The target is a type II toxin-antitoxin system VapC family toxin from Methanospirillum.

Target sequence: MTSTSMTKSDIVFVDTSALYALFNESDMDHLSAITCMHELTQNQCSFIISNFIVDEIYTLLLTKVNRSVALKITEYLISEWVVERISYEDEQRAMSILKSSKDKSYSYTDSTSFALMERLGIKYAFAFDKHFQQYGLKVFFH

Starting nanobody (VHH), numbered sequentially along the chain: QVQLVESGGGLVQVGGSLRLSCVVSGSLSGPGDMGWYRQAPGKRREMVADIFSLGITFYAGSVKGRFTISRDNAKKTSYLQMNNVKPEDTGVYYCRLQYRLSYWGQGTQVTVSS

Predicted starting complex, target first:
């Protein structure tokens, strides 16, 4: 399967839901995450996460799996992936998004992800959370 | 500056074996995730095998059970052991390194002949 809507070497923002699915074999979306990762890699895409995503994935793995796994995966991400820092401007924009989205259940982290993607011009997200589609972003999942 | 150099390609008979190597040179502060991709004439480049620095491996269905990816982090090298090769395995094999950014080798030709 090829992504007909994606140009070669695009930058893709990766959400906590996708990371959890990738690194937890017991997650119901694991096989879909693996398939999607292969598709994105075949298109030579680069992955980016934010420091808020790092915070979320550590906590999620800590509570749902164990400390050893949480440390191992988090250390891998911060050393080998591109981690963008959420800026003061991103948080101001994120609050604006939250205030204007009264009928949505966006988390603070979701809205900072949206703000970061806007600032960096990133069009595509890898996520299993419906909020990215609800915000109008192009989302990869299988 | 990071460079990837593939070696070990060439001509191999159907049912035979071949071992590809990819050496990473340059300054990196970590091992990265490594992979092998291939491209046949007129086709898209496709994943063959991936090996993450965490040790997790992935294989394309068409090569599972026949090909094995491995790595030697001390030598900054990944290996693709190709066994029981088939004509459809013919193509240019590219090494990939994922460390913050994606890096690619120039490719090595593998030709399976009957």
């Amino acid at each position: 399967m090829t992504s007909t809507s994606m140009t070669k070497s695009d930058i893709v923002f990766v959400d906590t839901s996708a990371l959890y699915a990738l690194f937890n074999e017991s997650d119901m979306d694991h096989l879909s995450a693996i398939t999607c990762m292969h598709e994105l890699t075949q298109n030579q895409c680069s992955f980016i996460i934010s420091n808020f995503i790092v915070d979320e994935i550590y906590t999620l793995l800590l509570t749902k799996v164990n400390r050893s796994v949480a440390l191992k995966i988090t250390e891998y991400l911060i050393s080998e992936w591109v981690v963008e820092r959420i800026s003061y401007e991103d948080e101001q924009r994120a609050m604006s998004i939250l205030k204007s989205s009264k009928d949505k259940s966006y988390s603070y982290t979701d809205s900072t992800s949206f703000a970061l993607m806007e600032r960096l011009g990133i069009k595509y997200a890898f996520a299993f959370d419906k909020h990215f589609q609800q915000y109008g972003l192009k989302v990869f999942f299988h | 500056q990071v460079q990837l150099v593939e070696s070990g390609g060439g001509l191999v008979q159907v049912g035979g074996s071949l071992r590809l190597s990819c050496v990473v040179s340059g300054s990196l502060s970590g091992p990265g995730d490594m992979g092998w991709y291939r491209q046949a004439p007129g086709k898209r480049r496709e994943m063959v095998a991936d090996i993450f620095s965490l040790g997790i491996t992935f294989y394309a269905g068409s090569v599972k059970g026949r090909f094995t990816i491995s790595r030697d982090n001390a030598k900054k090298t990944s290996y693709l052991q190709m066994n029981n090769v088939k004509p459809e395995d013919t193509g240019v094999y590219y090494c990939r390194l994922q460390y913050r950014l994606s890096y690619w080798g120039q490719g090595t030709q593998v030709t399976v002949s009957s």

All structures and binding outcomes here are computed predictions, with no measurements behind them.

## Design 1: F52L

The CDR2 substitution F52L gives lower predicted affinity than the starting nanobody, which remains the template, the best design so far. Phenylalanine rests against target F23, whereas leucine only grazes target F23 and Y76. The smaller side chain probably fills this aromatic patch less well.

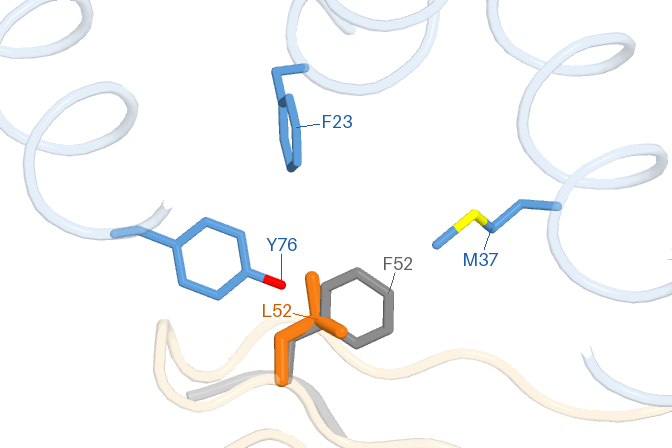
F52L, with the old side chain gray, the new one orange, and target F23, M37 and Y76 blue. Only one of the repeated predictions is pictured each time, with dashes for its possible hydrogen bonds; the text follows the consensus of the predictions, so the two can differ.

## Design 2: G32D

With G32D in CDR1, predicted affinity is far lower. The glycine backbone hydrogen-bonds to target E80 in the template, but the variant cannot be placed reliably. An added carboxylate may repel target E80, or the loop may need glycine's flexibility.

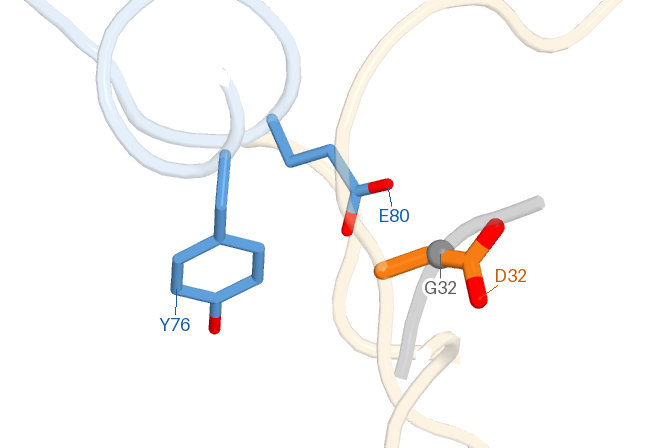
G32D laid onto the template's pose, with target Y76 and E80.

## Design 3: I56M

Predicted affinity is higher with I56M in CDR2, and this design becomes the template. Isoleucine has no consistent partner, while methionine reaches target F23, plausibly extending the hydrophobic interface with its longer, flexible chain. Binder F52 also gains contact with target M37. Hydrogen bonds appear from the binder M47 backbone to target Q42 and from binder Y99 to the target S79 backbone, while that between binder R96 and target T41 disappears.

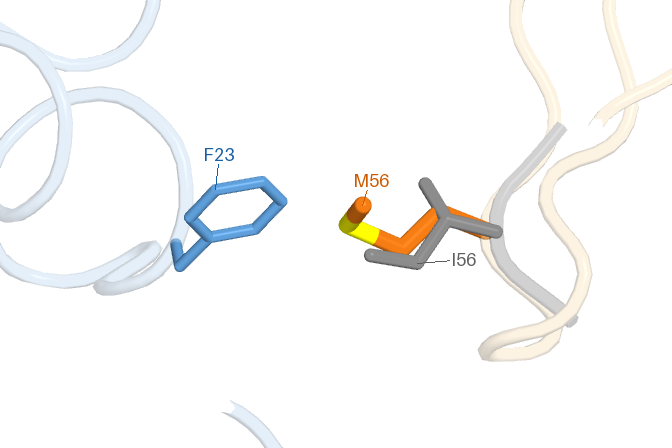
I56M with target F23.

## Design 4: Y99A

Y99A in CDR3 lowers predicted affinity sharply. Tyrosine lies against target E80 and hydrogen-bonds to the backbone of target S79; with alanine, no dependable binding mode emerges. A methyl group presumably cannot replace the ring's surface or its polar hydroxyl.

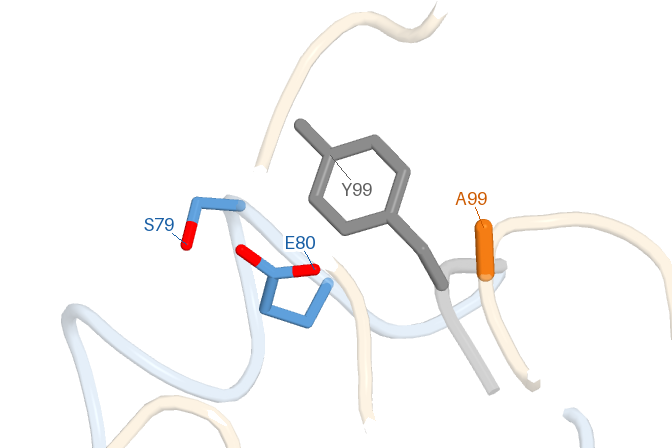
Y99A with target S79 and E80.

## Design 5: Y103L

The design carrying Y103L in CDR3 has lower predicted affinity than the template. Neither residue keeps contact with the target, so direct interactions do not explain the result. The binder shifts position, which may reflect a role for the ring in supporting the loop.

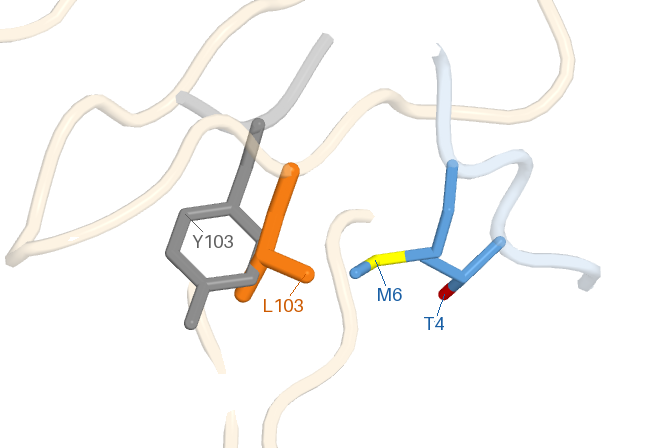
Y103L with target T4 and M6.

## Design 6: R100K

R100K in CDR3 leaves predicted affinity about the same and is not kept. Like arginine, lysine hydrogen-bonds to the target S79 backbone, lies against target E80 and pairs with it backbone to backbone. It adds hydrogen bonds to the backbones of target I78 and W81 and leans on the latter residue, without a net benefit. Either long, positive side chain appears to suit this helix end.

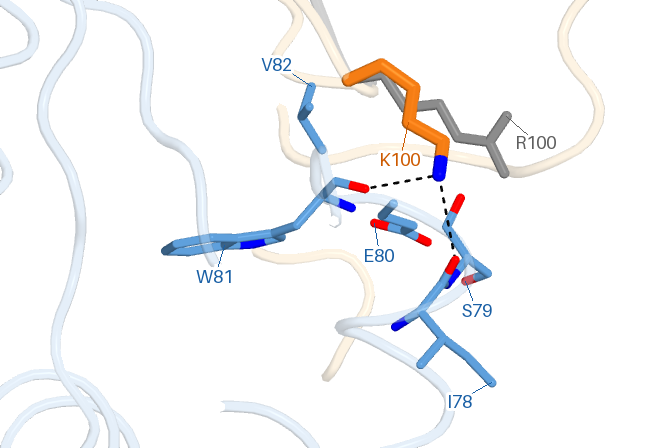
R100K with target I78, S79, E80, W81 and V82.

## Design 7: Y103F

Predicted affinity is essentially unchanged by Y103F in CDR3, so the template retains tyrosine. Phenylalanine likewise makes no lasting target contact. Together with the leucine result, this suggests that the aromatic ring matters indirectly and the hydroxyl is dispensable.

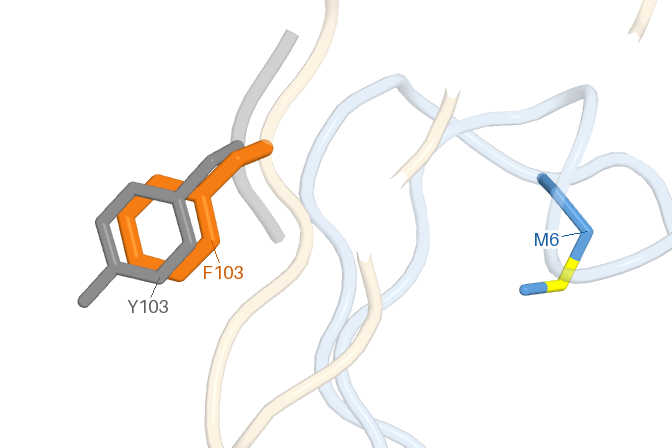
Y103F with target M6.

## Design 8: R100N

For R100N in CDR3, predicted affinity is far lower. Arginine's contacts with target S79 and E80 give way to an uncertain binding arrangement. Since lysine is tolerated, asparagine probably lacks the reach or positive charge suited to these backbone carbonyls and the nearby acidic side chain.

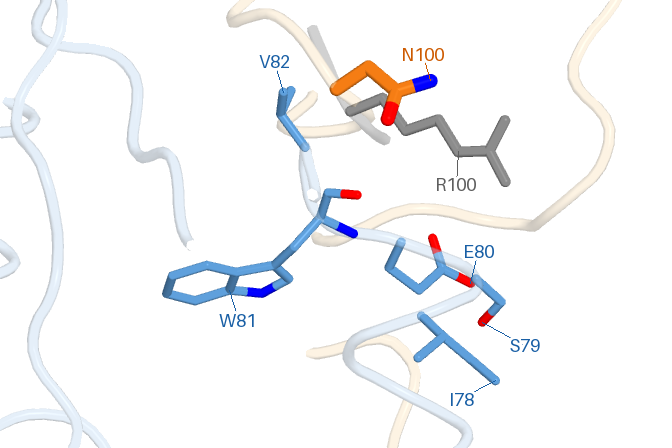
R100N with target I78, S79, E80, W81 and V82.

## Design 9: F58Y

F58Y in CDR2 yields higher predicted affinity and joins I56M in the template. Both rings sit against target I34 and H38, so these contacts do not account for the gain. The hydroxyl may suit the partly polar surroundings while the ring preserves the existing fit.

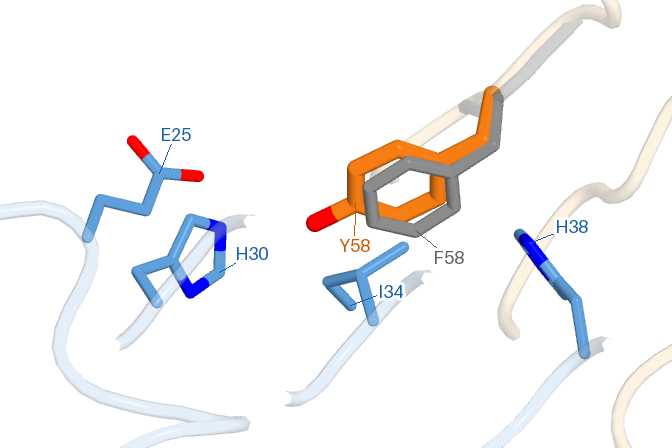
F58Y with target E25, H30, I34 and H38.

## Design 10: Q98R

Q98R in CDR3 lowers predicted affinity. Glutamine only brushes target E80, and arginine meets target T41 just as lightly. Elsewhere, contacts of binder Y37 and M47 rearrange around target T41 and Q42, binder R96 gains a hydrogen bond to the target C45 backbone, and binder D50 loses its hydrogen bond to target H38. The cost may therefore be indirect.

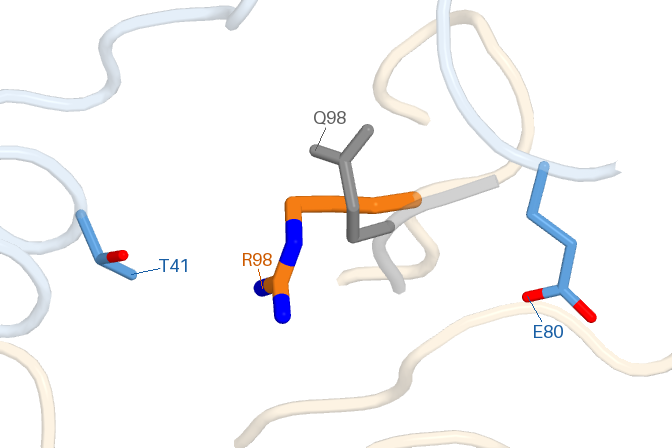
Q98R with target T41 and E80.

## Design 11: D33L

Predicted affinity is much lower with D33L in CDR1. Aspartate touches and hydrogen-bonds to target Y76, despite lying near the like charge of target E80. Leucine removes that charge, yet the variant has no well-defined placement. The polar interaction plausibly outweighs any repulsion.

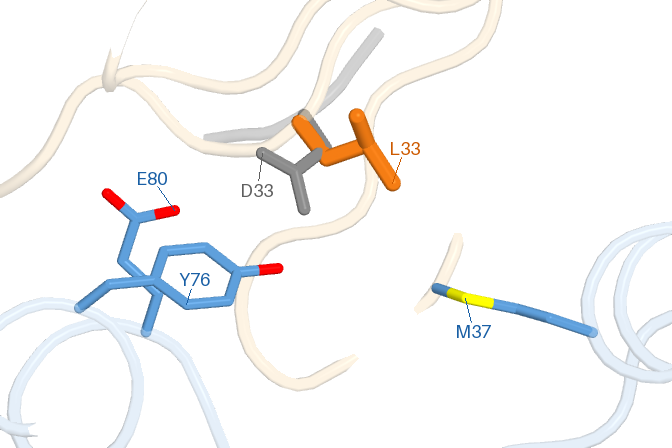
D33L with target M37, Y76 and E80.

## Design 12: L101F

The CDR3 substitution L101F gives predicted affinity comparable to the template's and is not carried forward. Neither side chain engages the target consistently, so the larger ring apparently finds nothing useful to cover.

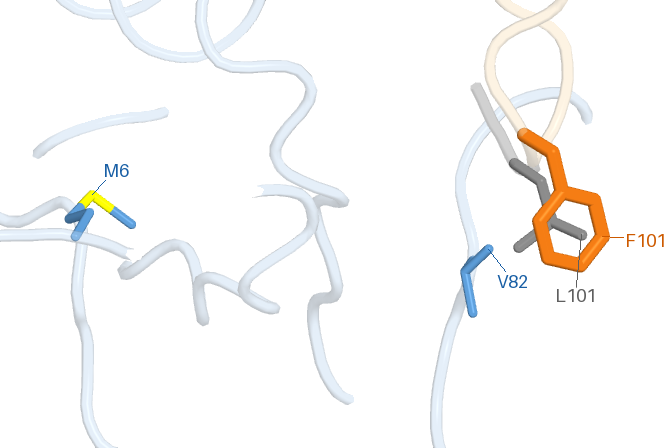
L101F with target M6 and V82.

## Design 13: Y58R

Y58R in CDR2 results in far lower predicted affinity. Tyrosine covers target I34 and H38, whereas the arginine variant cannot be positioned with confidence. Both phenylalanine and tyrosine fit here, suggesting that this helix face prefers an aromatic ring to a flexible, charged chain.

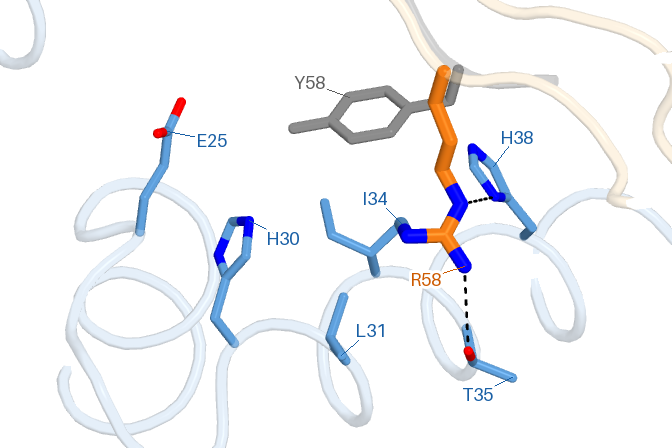
Y58R with target E25, H30, L31, I34, T35 and H38.

## Design 14: F52V

With F52V in CDR2, predicted affinity is far lower. Phenylalanine contacts target F23 and M37, while valine meets target Y76 instead. Binder L54 also loses contact with target F23, although the binder G32 backbone gains a hydrogen bond to target E80. As with leucine, a smaller aliphatic side chain seems unable to replace the ring.

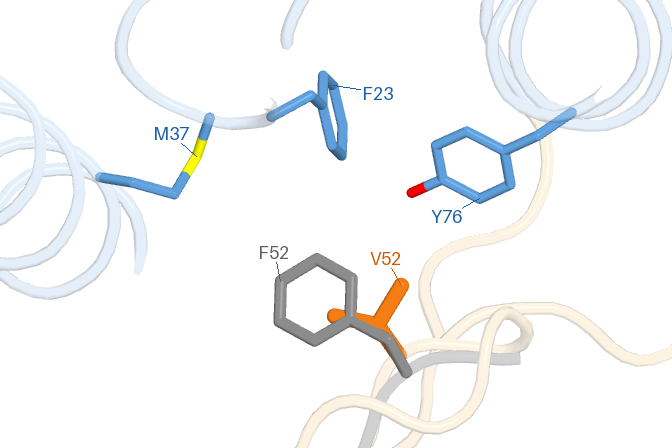
F52V with target F23, M37 and Y76.

## Design 15: L54E

Much lower predicted affinity follows L54E in CDR2. Leucine nestles among target F23, K72 and Y76, but no reliable complex emerges with glutamate. Burying a carboxylate beside these rings probably costs more than any attraction to target K72 repays.

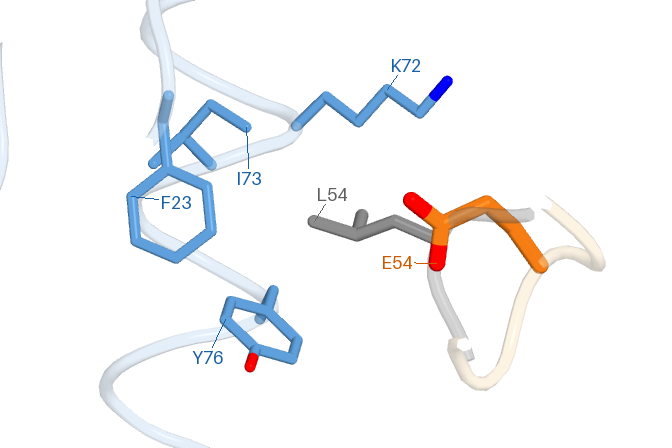
L54E laid onto the template's pose, with target F23, K72, I73 and Y76.

## Design 16: R96H

R96H in CDR3 gives higher predicted affinity and is kept. Histidine, like arginine, sits against target T41. Binder D50 gains close contact with target H38, while binder W104 loses contact with target Q44. The compact ring may let neighbouring residues settle better, although the contacts do not establish a cause.

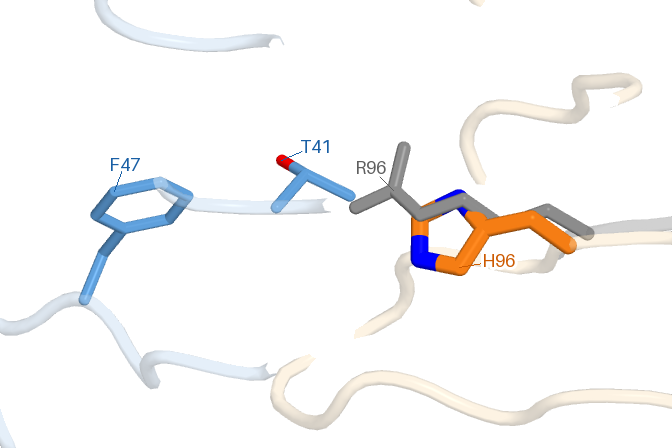
R96H with target T41 and F47.

## Final design

The best design combines I56M, F58Y and R96H. Its predicted affinity is far higher than the starting nanobody's, and its interface is modelled with confidence.

Final sequence: QVQLVESGGGLVQVGGSLRLSCVVSGSLSGPGDMGWYRQAPGKRREMVADIFSLGMTYYAGSVKGRFTISRDNAKKTSYLQMNNVKPEDTGVYYCHLQYRLSYWGQGTQVTVSS

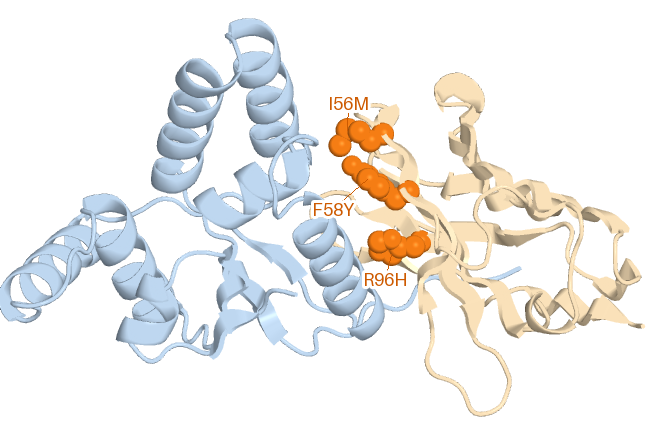
The final complex, with the target pale blue, the binder pale orange and side chains that differ from the start as orange spheres.

## What the predictions favor

Around target F23, the predictions favor a hydrophobic CDR2 cluster: an aromatic ring at binder 52, leucine at 54 and methionine at 56. Binder 58 suits a ring against target I34 and H38, preferably tyrosine, which also hydrogen-bonds to target H30 in the final model. Against target T41, histidine is preferred to arginine at binder 96.

Along target Y76 to E80, they favor polar recognition: a hydrogen-bonding aspartate at binder 33, tyrosine at 99, and arginine or lysine at 100. Binder 103 is best kept aromatic despite lacking a steady target contact.

The predictions disfavor acidic side chains at binder 32 or 54, smaller aliphatic ones at 52, 99 or 103, leucine at 33, asparagine at 100, and arginine at 58 or 98.